# Side-chain swaps in a nanobody modelled against a small heat shock protein domain

The target was an SHSP (small heat shock protein) domain-containing protein from Pseudomonadota. Its site consisted mainly of two stretches of strand, with mixed hydrophobic and polar side chains.

Target sequence: MRYRDPRAWMLAEAVEMLYSADQLQRQFFQIGHVDNAPCWEPPVDMYENEHELGLLIALPGVAPERFQVSLEAQAIVVRGERTFGASLGKGAILRLEIPYGRFERRIGLPDVGYEIADMQFENGCLRLHLEQRI

Starting nanobody: QVQLVESGGGLVQAGDSLRLSCAASGLTSTILSMGWFRQAPGREREFVASIRLRDGETYGTDSVKGRFAISRDNAKNTMYLQMNSLKPEDTAVYYCAAGQVVSGKFFPKYWGQGTQVTVSS

Predicted starting complex, target first:
């Protein structure tokens, strides 16, 4: 099984220390190296219907002002940052599994000529609707 | 590297018209919409109007509906705000912005420096 983690020198060490007893077997992110800074990769579903594509991107706890979407010739790139939860307040961390920090995901498209027709953010998920100009 | 430069602000009288321009350079693939915000003294910056770059679809806030029109010159990277029937309550610093629309709301990533519009009674 392949693991994906975001990487920050201190963040990666903290994540490994908190999960060392848990054997790291449930990691859902990879420490990346975009500009030598660690990042995690959001999970993505993709659906196709004739000249349309739907993408569903899991961004739990991410506000819309904290992410951006880029359209390349044959790819969608989602970038942003999930800040460590202010809702934790004062207390000890007992489990920390949802990735935080910088994220980036490059999603290859099945063809060229797609444009972003709509973006919705609901239930911690970014939903993209793409239409192909042909 | 994205740069937004506003122009066309000034002092006008109530009932006058004014056209703001925003010259954009260095736009990236992350910029899917452009728009205008304004900020009156002591108030929060508020959305005025936006335009989607791929097809020119526009949206405007209710307070300026029918009076302000946003447009874009496709041959140039320039966006305009035509402001008609100006009222003293339209007095504010007007900012050009570039970003994305998510769930019908404009989320700016880049801002211009702003241009002052003052409407005297």
């Amino acid at each position: 099984m392949r693991y994906r983690d975001p990487r920050a020198w201190m963040l990666a060490e903290a994540v490994e220390m908190l999960y060392s007893a848990d054997q790291l077997q449930r990691q859902f992110f990879q420490i990346g190296h975009v500009d030598n800074a660690p990042c995690w990769e959001p999970p993505v579903d993709m659906y196709e219907n004739e000249h349309e594509l739907g993408l569903l991107i899991a961004l739990p706890g991410v506000a819309p002002e904290r992410f951006q979407v880029s359209l390349e010739a044959q790819a969608i790139v989602v970038r942003g940052e999930r800040t460590f939860g202010a809702s934790l307040g004062k207390g000890a961390i007992l489990r920390l599994e949802i990735p935080y920090g910088r994220f980036e995901r490059r999603i290859g498209l099945p063809d060229v000529g797609y444009e972003i027709a709509d973006m919705q953010f609901e239930n911690g998920c970014l939903r993209l609707h793409l239409e192909q100009r042909i | 590297q994205v740069q937004l430069v506003e122009s066309g602000g000034g002092l006008v009288q109530a009932g006058d018209s004014l056209r703001l321009s925003c010259a954009a350079s260095g736009l990236t693939s992350t910029i899917l919409s452009m728009g205008w915000f304004r900020q009156a003294p002591g108030r929060e910056r508020e959305f005025v109007a936006s335009i989607r770059l791929r097809d020119g679809e526009t949206y405007g806030t209710d307070s300026v509906k029918g009076r302000f029109a946003i447009s874009r010159d496709n041959a140039k990277n320039t966006m305009y705000l035509q402001m008609n029937s100006l009222k003293p309550e339209d007095t504010a610093v007007y900012y050009c912005a570039a970003g994305q629309v998510v769930s019908g709301k404009f989320f700016p990533k880049y801002w211009g420096q702003g241009t002052q519009v003052t409407v005297s009674s």

Every structure and outcome here was computed, and none was measured. Numbering runs sequentially along each chain, without an antibody scheme. Each candidate was compared with the working design, the best up to that point.

## R52Y

Binder Arg52, in CDR2, only grazed target Ala117. The predicted direction of binding with R52Y was sharply downward. No reliable pose emerged, which so slight a contact did not explain, and Arg52 stayed.

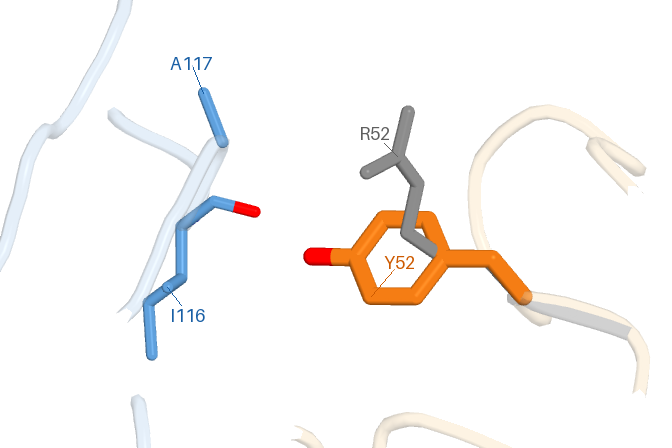
R52Y overlaid on the earlier pose, with the old side chain gray, the new one orange and target Ile116 and Ala117 blue. Throughout, dashed lines are the polar contacts of just the one model drawn; the text counts only contacts that most of the models share.

## Q100E/S103F

In CDR3, Gln100 lay against target Gln68 and Met119 and hydrogen-bonded to the Val69 backbone. Ser103 hydrogen-bonded to target Met119, Gln120 and Phe121. The swaps made the nanobody a much worse predicted binder and were dropped. The pose was uncertain, perhaps because neither new side chain could donate a hydrogen bond.

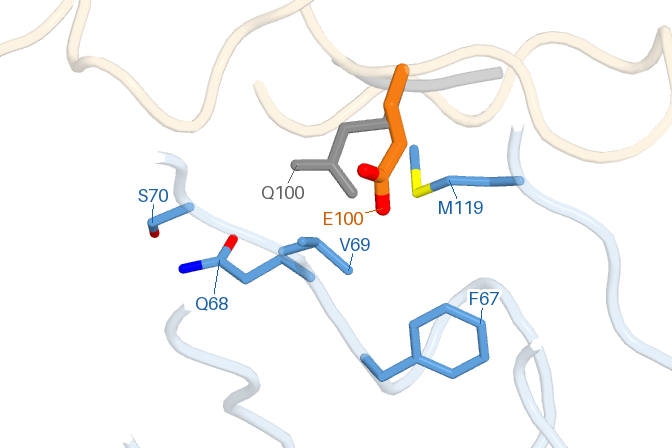
Q100E overlaid on the earlier pose, near target Gln68, Val69 and Met119.

## L32F

Leu32, in CDR1, barely reached target Val69, Ile116 and Met119. With L32F, the modelled complex seemed more tightly bound, and this became the working design. Phe32 packed against all three plus Leu71, while binder Ser29 gained a backbone hydrogen bond with Leu71. The larger ring probably filled a hydrophobic patch that leucine had left loosely covered.

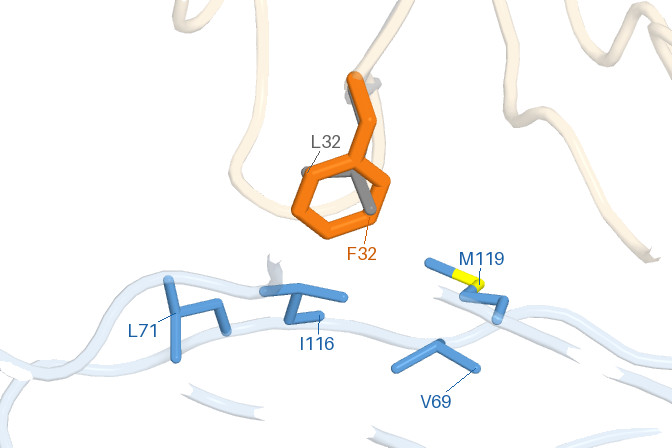
L32F with target Val69, Leu71, Ile116 and Met119.

## V102E/F107A

In CDR3, Val102 rested on target Phe67, Met119 and Phe121, and Phe107 on Pro64 and Glu65. The swaps gave the target a far looser predicted partner and were rejected. The model found no dependable pose. Charge on a hydrophobic surface, the loss of a ring, or both could have been responsible.

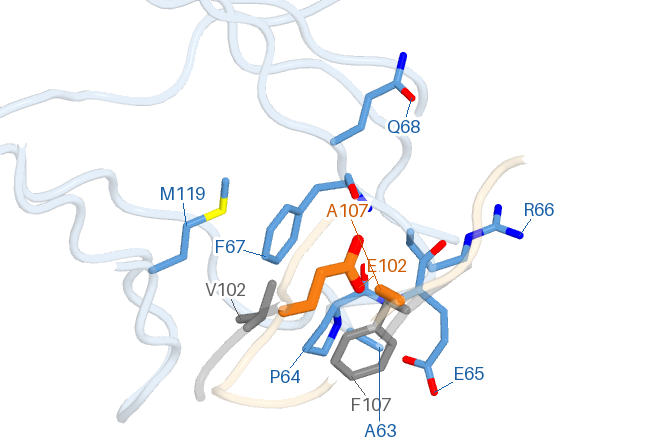
V102E/F107A overlaid on the earlier pose, near target Pro64, Glu65, Phe67 and Met119.

## F32K/R54T/S103G/F107Y

Binder Phe32 covered the hydrophobic patch, and Arg54 in CDR2 formed salt bridges with target Glu115 and Glu131. Ser103 bonded along Met119 to Phe121, and Phe107 met Pro64 and Glu65. According to the model, these swaps likely diminished binding greatly, and none was kept. No convincing pose remained. Charging the patch and removing the salt bridges were both plausible causes.

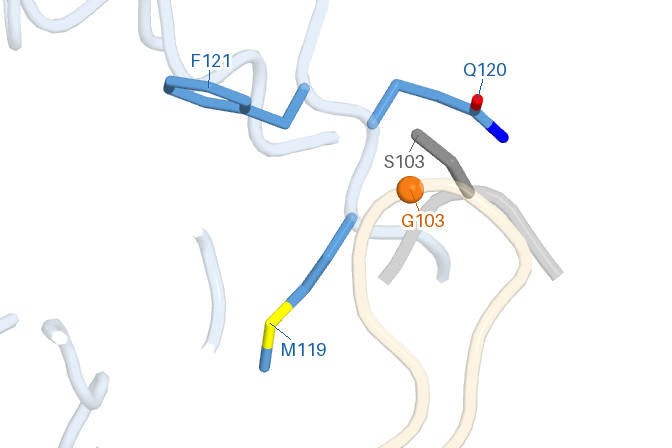
S103G overlaid on the earlier pose, beside target Met119, Gln120 and Phe121.

## T30S/V102L

Binder Thr30, in CDR1, touched target Ser70, while Val102 touched Phe67, Met119 and Phe121. Predicted binding moved downward, and the working design stood. Ser30 still met Ser70, but Leu102 exchanged Phe121 for Pro64. Leucine may have fitted less well, although its effect was not isolated.

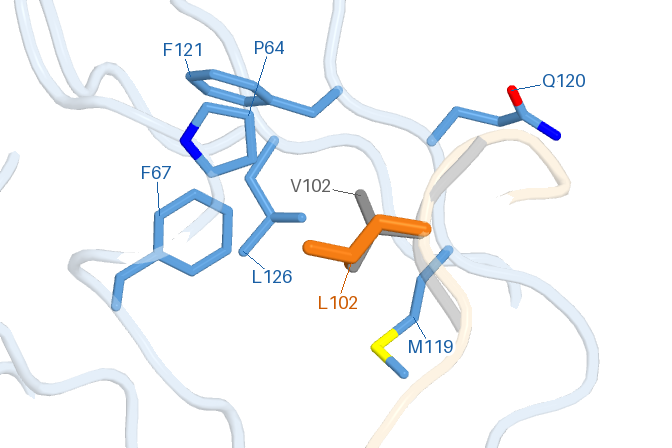
V102L with target Pro64, Phe67, Met119 and Phe121.

## S29N/T30K/F32D/K109L

In CDR1, Ser29 paired backbones with target Leu71, Thr30 touched Ser70, and Phe32 covered the patch. Lys109, in CDR3, hydrogen-bonded to the target's Phe67 backbone. The swaps made the nanobody bind far worse in the prediction and were discarded. Its placement was unresolved. Aspartate among hydrophobic side chains was a likely liability, but the other swaps may have contributed.

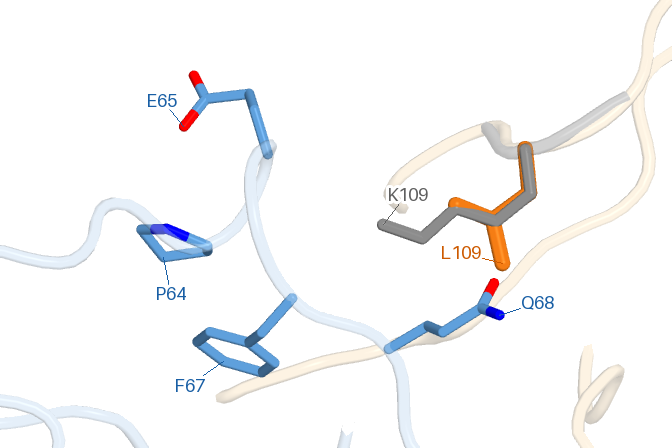
K109L overlaid on the earlier pose, near target Phe67 and Gln68.

## G104N

Gly104, in CDR3, had no consistent target contact. With G104N, the modelled complex seemed about as tightly bound, so glycine stayed. Asn104 only brushed target Gln120, suggesting a position at the rim of the interface.

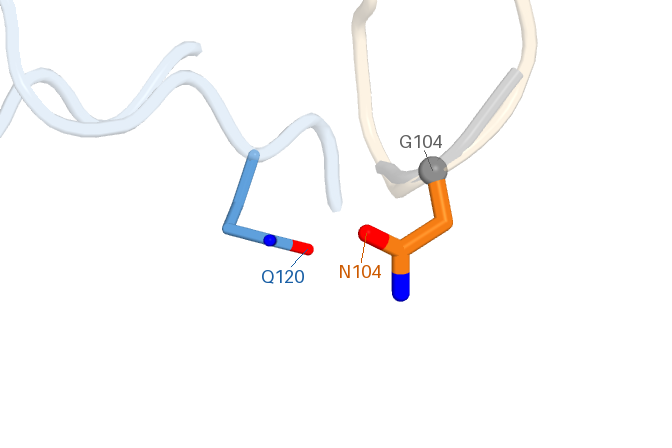
G104N beside target Gln120.

## T30S/K109Q

Binder Thr30 contacted target Ser70, and Lys109 bonded to the Phe67 backbone. The swaps gave the target a tighter predicted partner, and both entered the working design. Ser30 touched Gln68 as well as Ser70, while Gln109 packed against and hydrogen-bonded to Gln68. Better engagement of that polar side chain may explain the gain, though neither swap was tested alone.

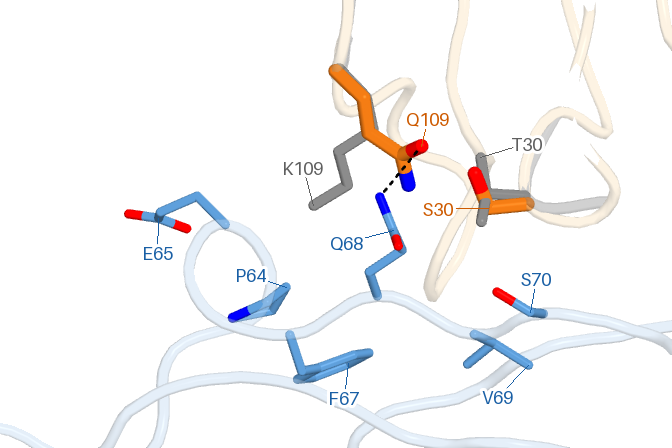
T30S/K109Q with target Phe67, Gln68 and Ser70.

## S29L/R54G

Binder Ser29 paired backbones with target Leu71, while Arg54 bridged Glu115 and Glu131 and lay against Ala117. The model indicated that the swaps likely weakened binding severely, and they were dropped. The pose changed, and neither new residue held a lasting contact. Two separate anchors had apparently been lost together.

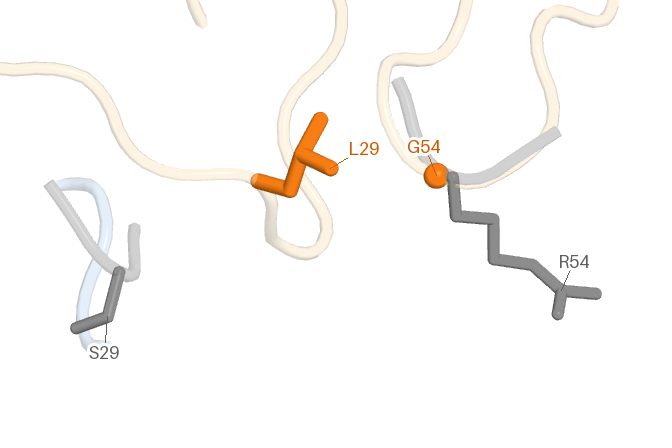
S29L/R54G, with the old binder overlaid on the new pose and no target residue close enough to draw.

## S29N/V101N/S103N/F107I

Binder Ser29 bonded to target Leu71, and Val101 in CDR3 grazed Met119. Ser103 bonded to Met119, Gln120 and Phe121, and Phe107 rested on Pro64 and Glu65. Predicted binding moved upward, and all four swaps were carried forward.

Asn29 added a hydrogen bond to the Leu71 backbone and packing against Ser70 and Leu71. Asn103 kept the bonds to the Met119 and Phe121 backbones and packed against Gln120 and Phe121. Asn101 still grazed Met119, Ile107 met only Glu65, and binder Gln109 gained a bond to the Phe67 backbone. Extra backbone bonding plausibly helped, but no single swap could be credited.

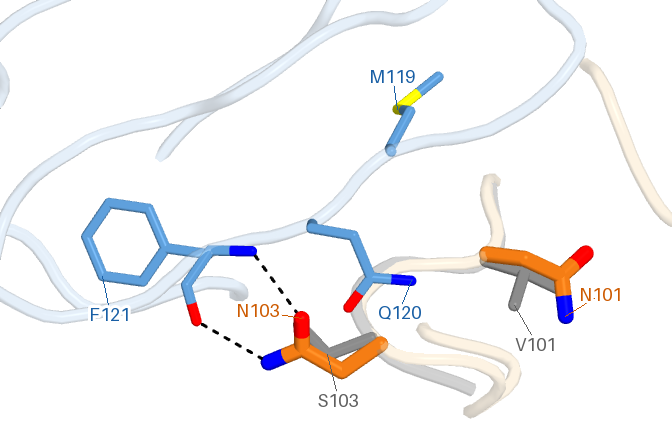
S103N/V101N with target Met119, Gln120 and Phe121.

## V102D/Y110R

Binder Val102 sat against target Pro64, Phe67 and Phe121, and Tyr110 in CDR3 hydrogen-bonded to Gln68. The swaps made the nanobody a far poorer predicted binder and were rejected. No trustworthy pose was found. As with Glu102, an acid may have suited this hydrophobic surface badly, although replacing the tyrosine could also have mattered.

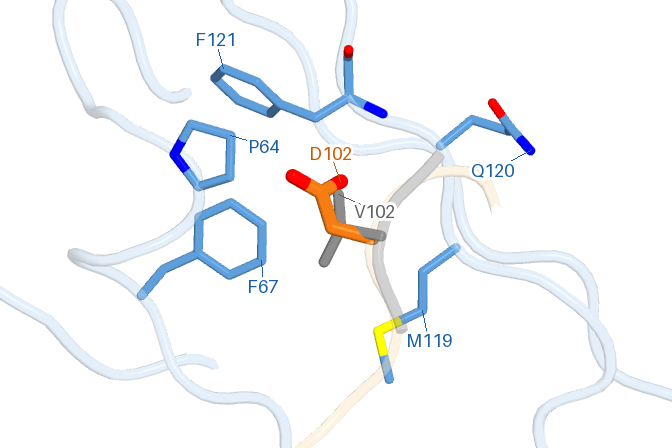
V102D overlaid on the earlier pose, near target Pro64, Phe67 and Phe121.

## R54D/Q100I

Binder Arg54 bridged target Glu115 and Glu131, while Gln100 bonded to the Phe67 and Val69 backbones and touched Met119. With R54D/Q100I, the modelled complex seemed much more loosely bound, so neither swap was retained. Asp54 made no stable contact, Ile100 kept only Met119, and CDR1 lost contacts with Gln68 and Leu71. Aspartate was probably repelled by the glutamates, and isoleucine's side chain could not hydrogen-bond.

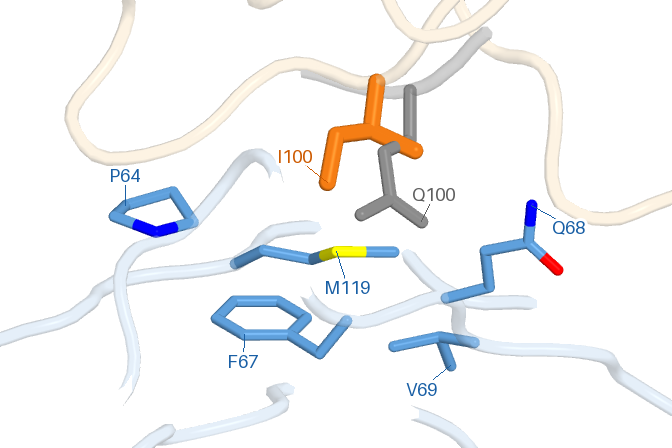
Q100I with target Phe67, Val69 and Met119.

## G104E

Binder Gly104 now lightly touched target Gln120. G104E left the target with an essentially unchanged predicted partner and was not adopted. Glu104 hydrogen-bonded to Gln120 but approached the like-charged Asp118, and these effects may have cancelled.

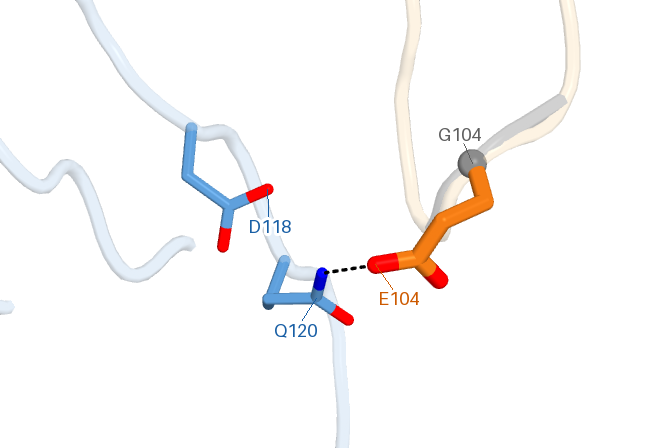
G104E beside target Asp118 and Gln120.

## S30P

Binder Ser30 hydrogen-bonded to target Gln68 and packed against Gln68 and Ser70. By the model's account, S30P likely diminished binding greatly, and serine stayed. Pro30 touched Ser70 and Leu71 instead. Binder Asn29 and Phe32 each lost a contact with Leu71, and Gln109 lost its bond to Gln68, although Gln100 gained some packing. Proline, rigid and lacking a hydroxyl, probably disturbed the seating of CDR1.

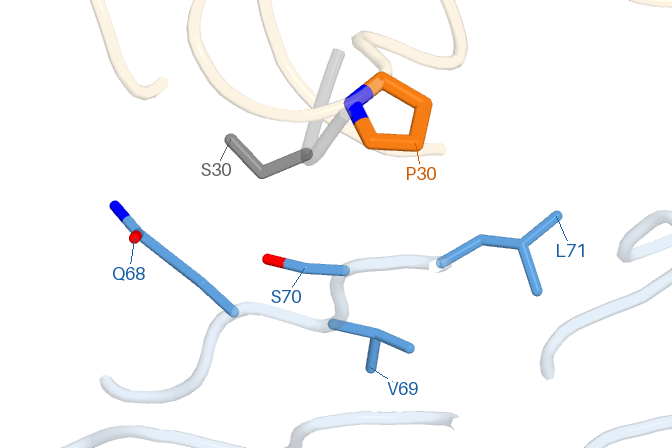
S30P with target Gln68, Ser70 and Leu71.

## The final design and the target's preferences

The best design carried S29N/T30S/L32F/V101N/S103N/F107I/K109Q. It was predicted to bind far better than the starting nanobody, with a confidently modelled interface.

Final nanobody: QVQLVESGGGLVQAGDSLRLSCAASGLTNSIFSMGWFRQAPGREREFVASIRLRDGETYGTDSVKGRFAISRDNAKNTMYLQMNSLKPEDTAVYYCAAGQNVNGKFIPQYWGQGTQVTVSS

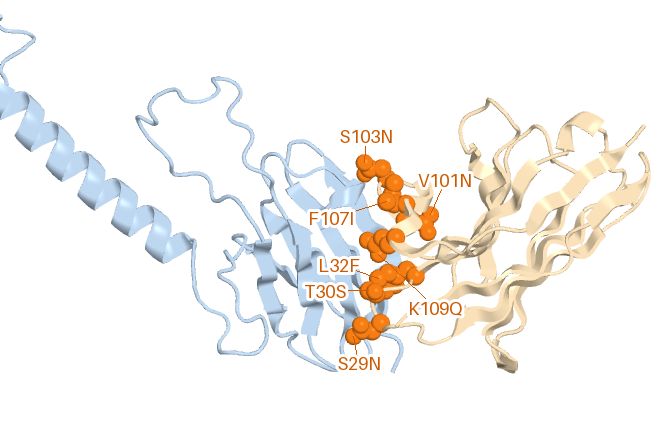
The final complex, with the target pale blue, the binder pale orange and side chains differing from the start as orange spheres.

The predictions favored two hydrophobic anchors on the binder: Phe32 against target Val69, Leu71, Ile116 and Met119, and compact Val102 against Pro64, Phe67 and Phe121. They also favored a positive Arg54 facing target Glu115 and Glu131. Neutral polar residues supplied the hydrogen bonds, with binder Asn29, Gln100 and Asn103 engaging the target's backbone and Ser30, Gln109 and Tyr110 engaging its Gln68. Position 104 tolerated asparagine or glutamate without benefit.

The clearest swaps to avoid were proline at 30 and tyrosine at 52. The predictions also disfavored charge at 32 or 102 and the loss of Arg54 or Gln100, although that evidence came only from combined swaps.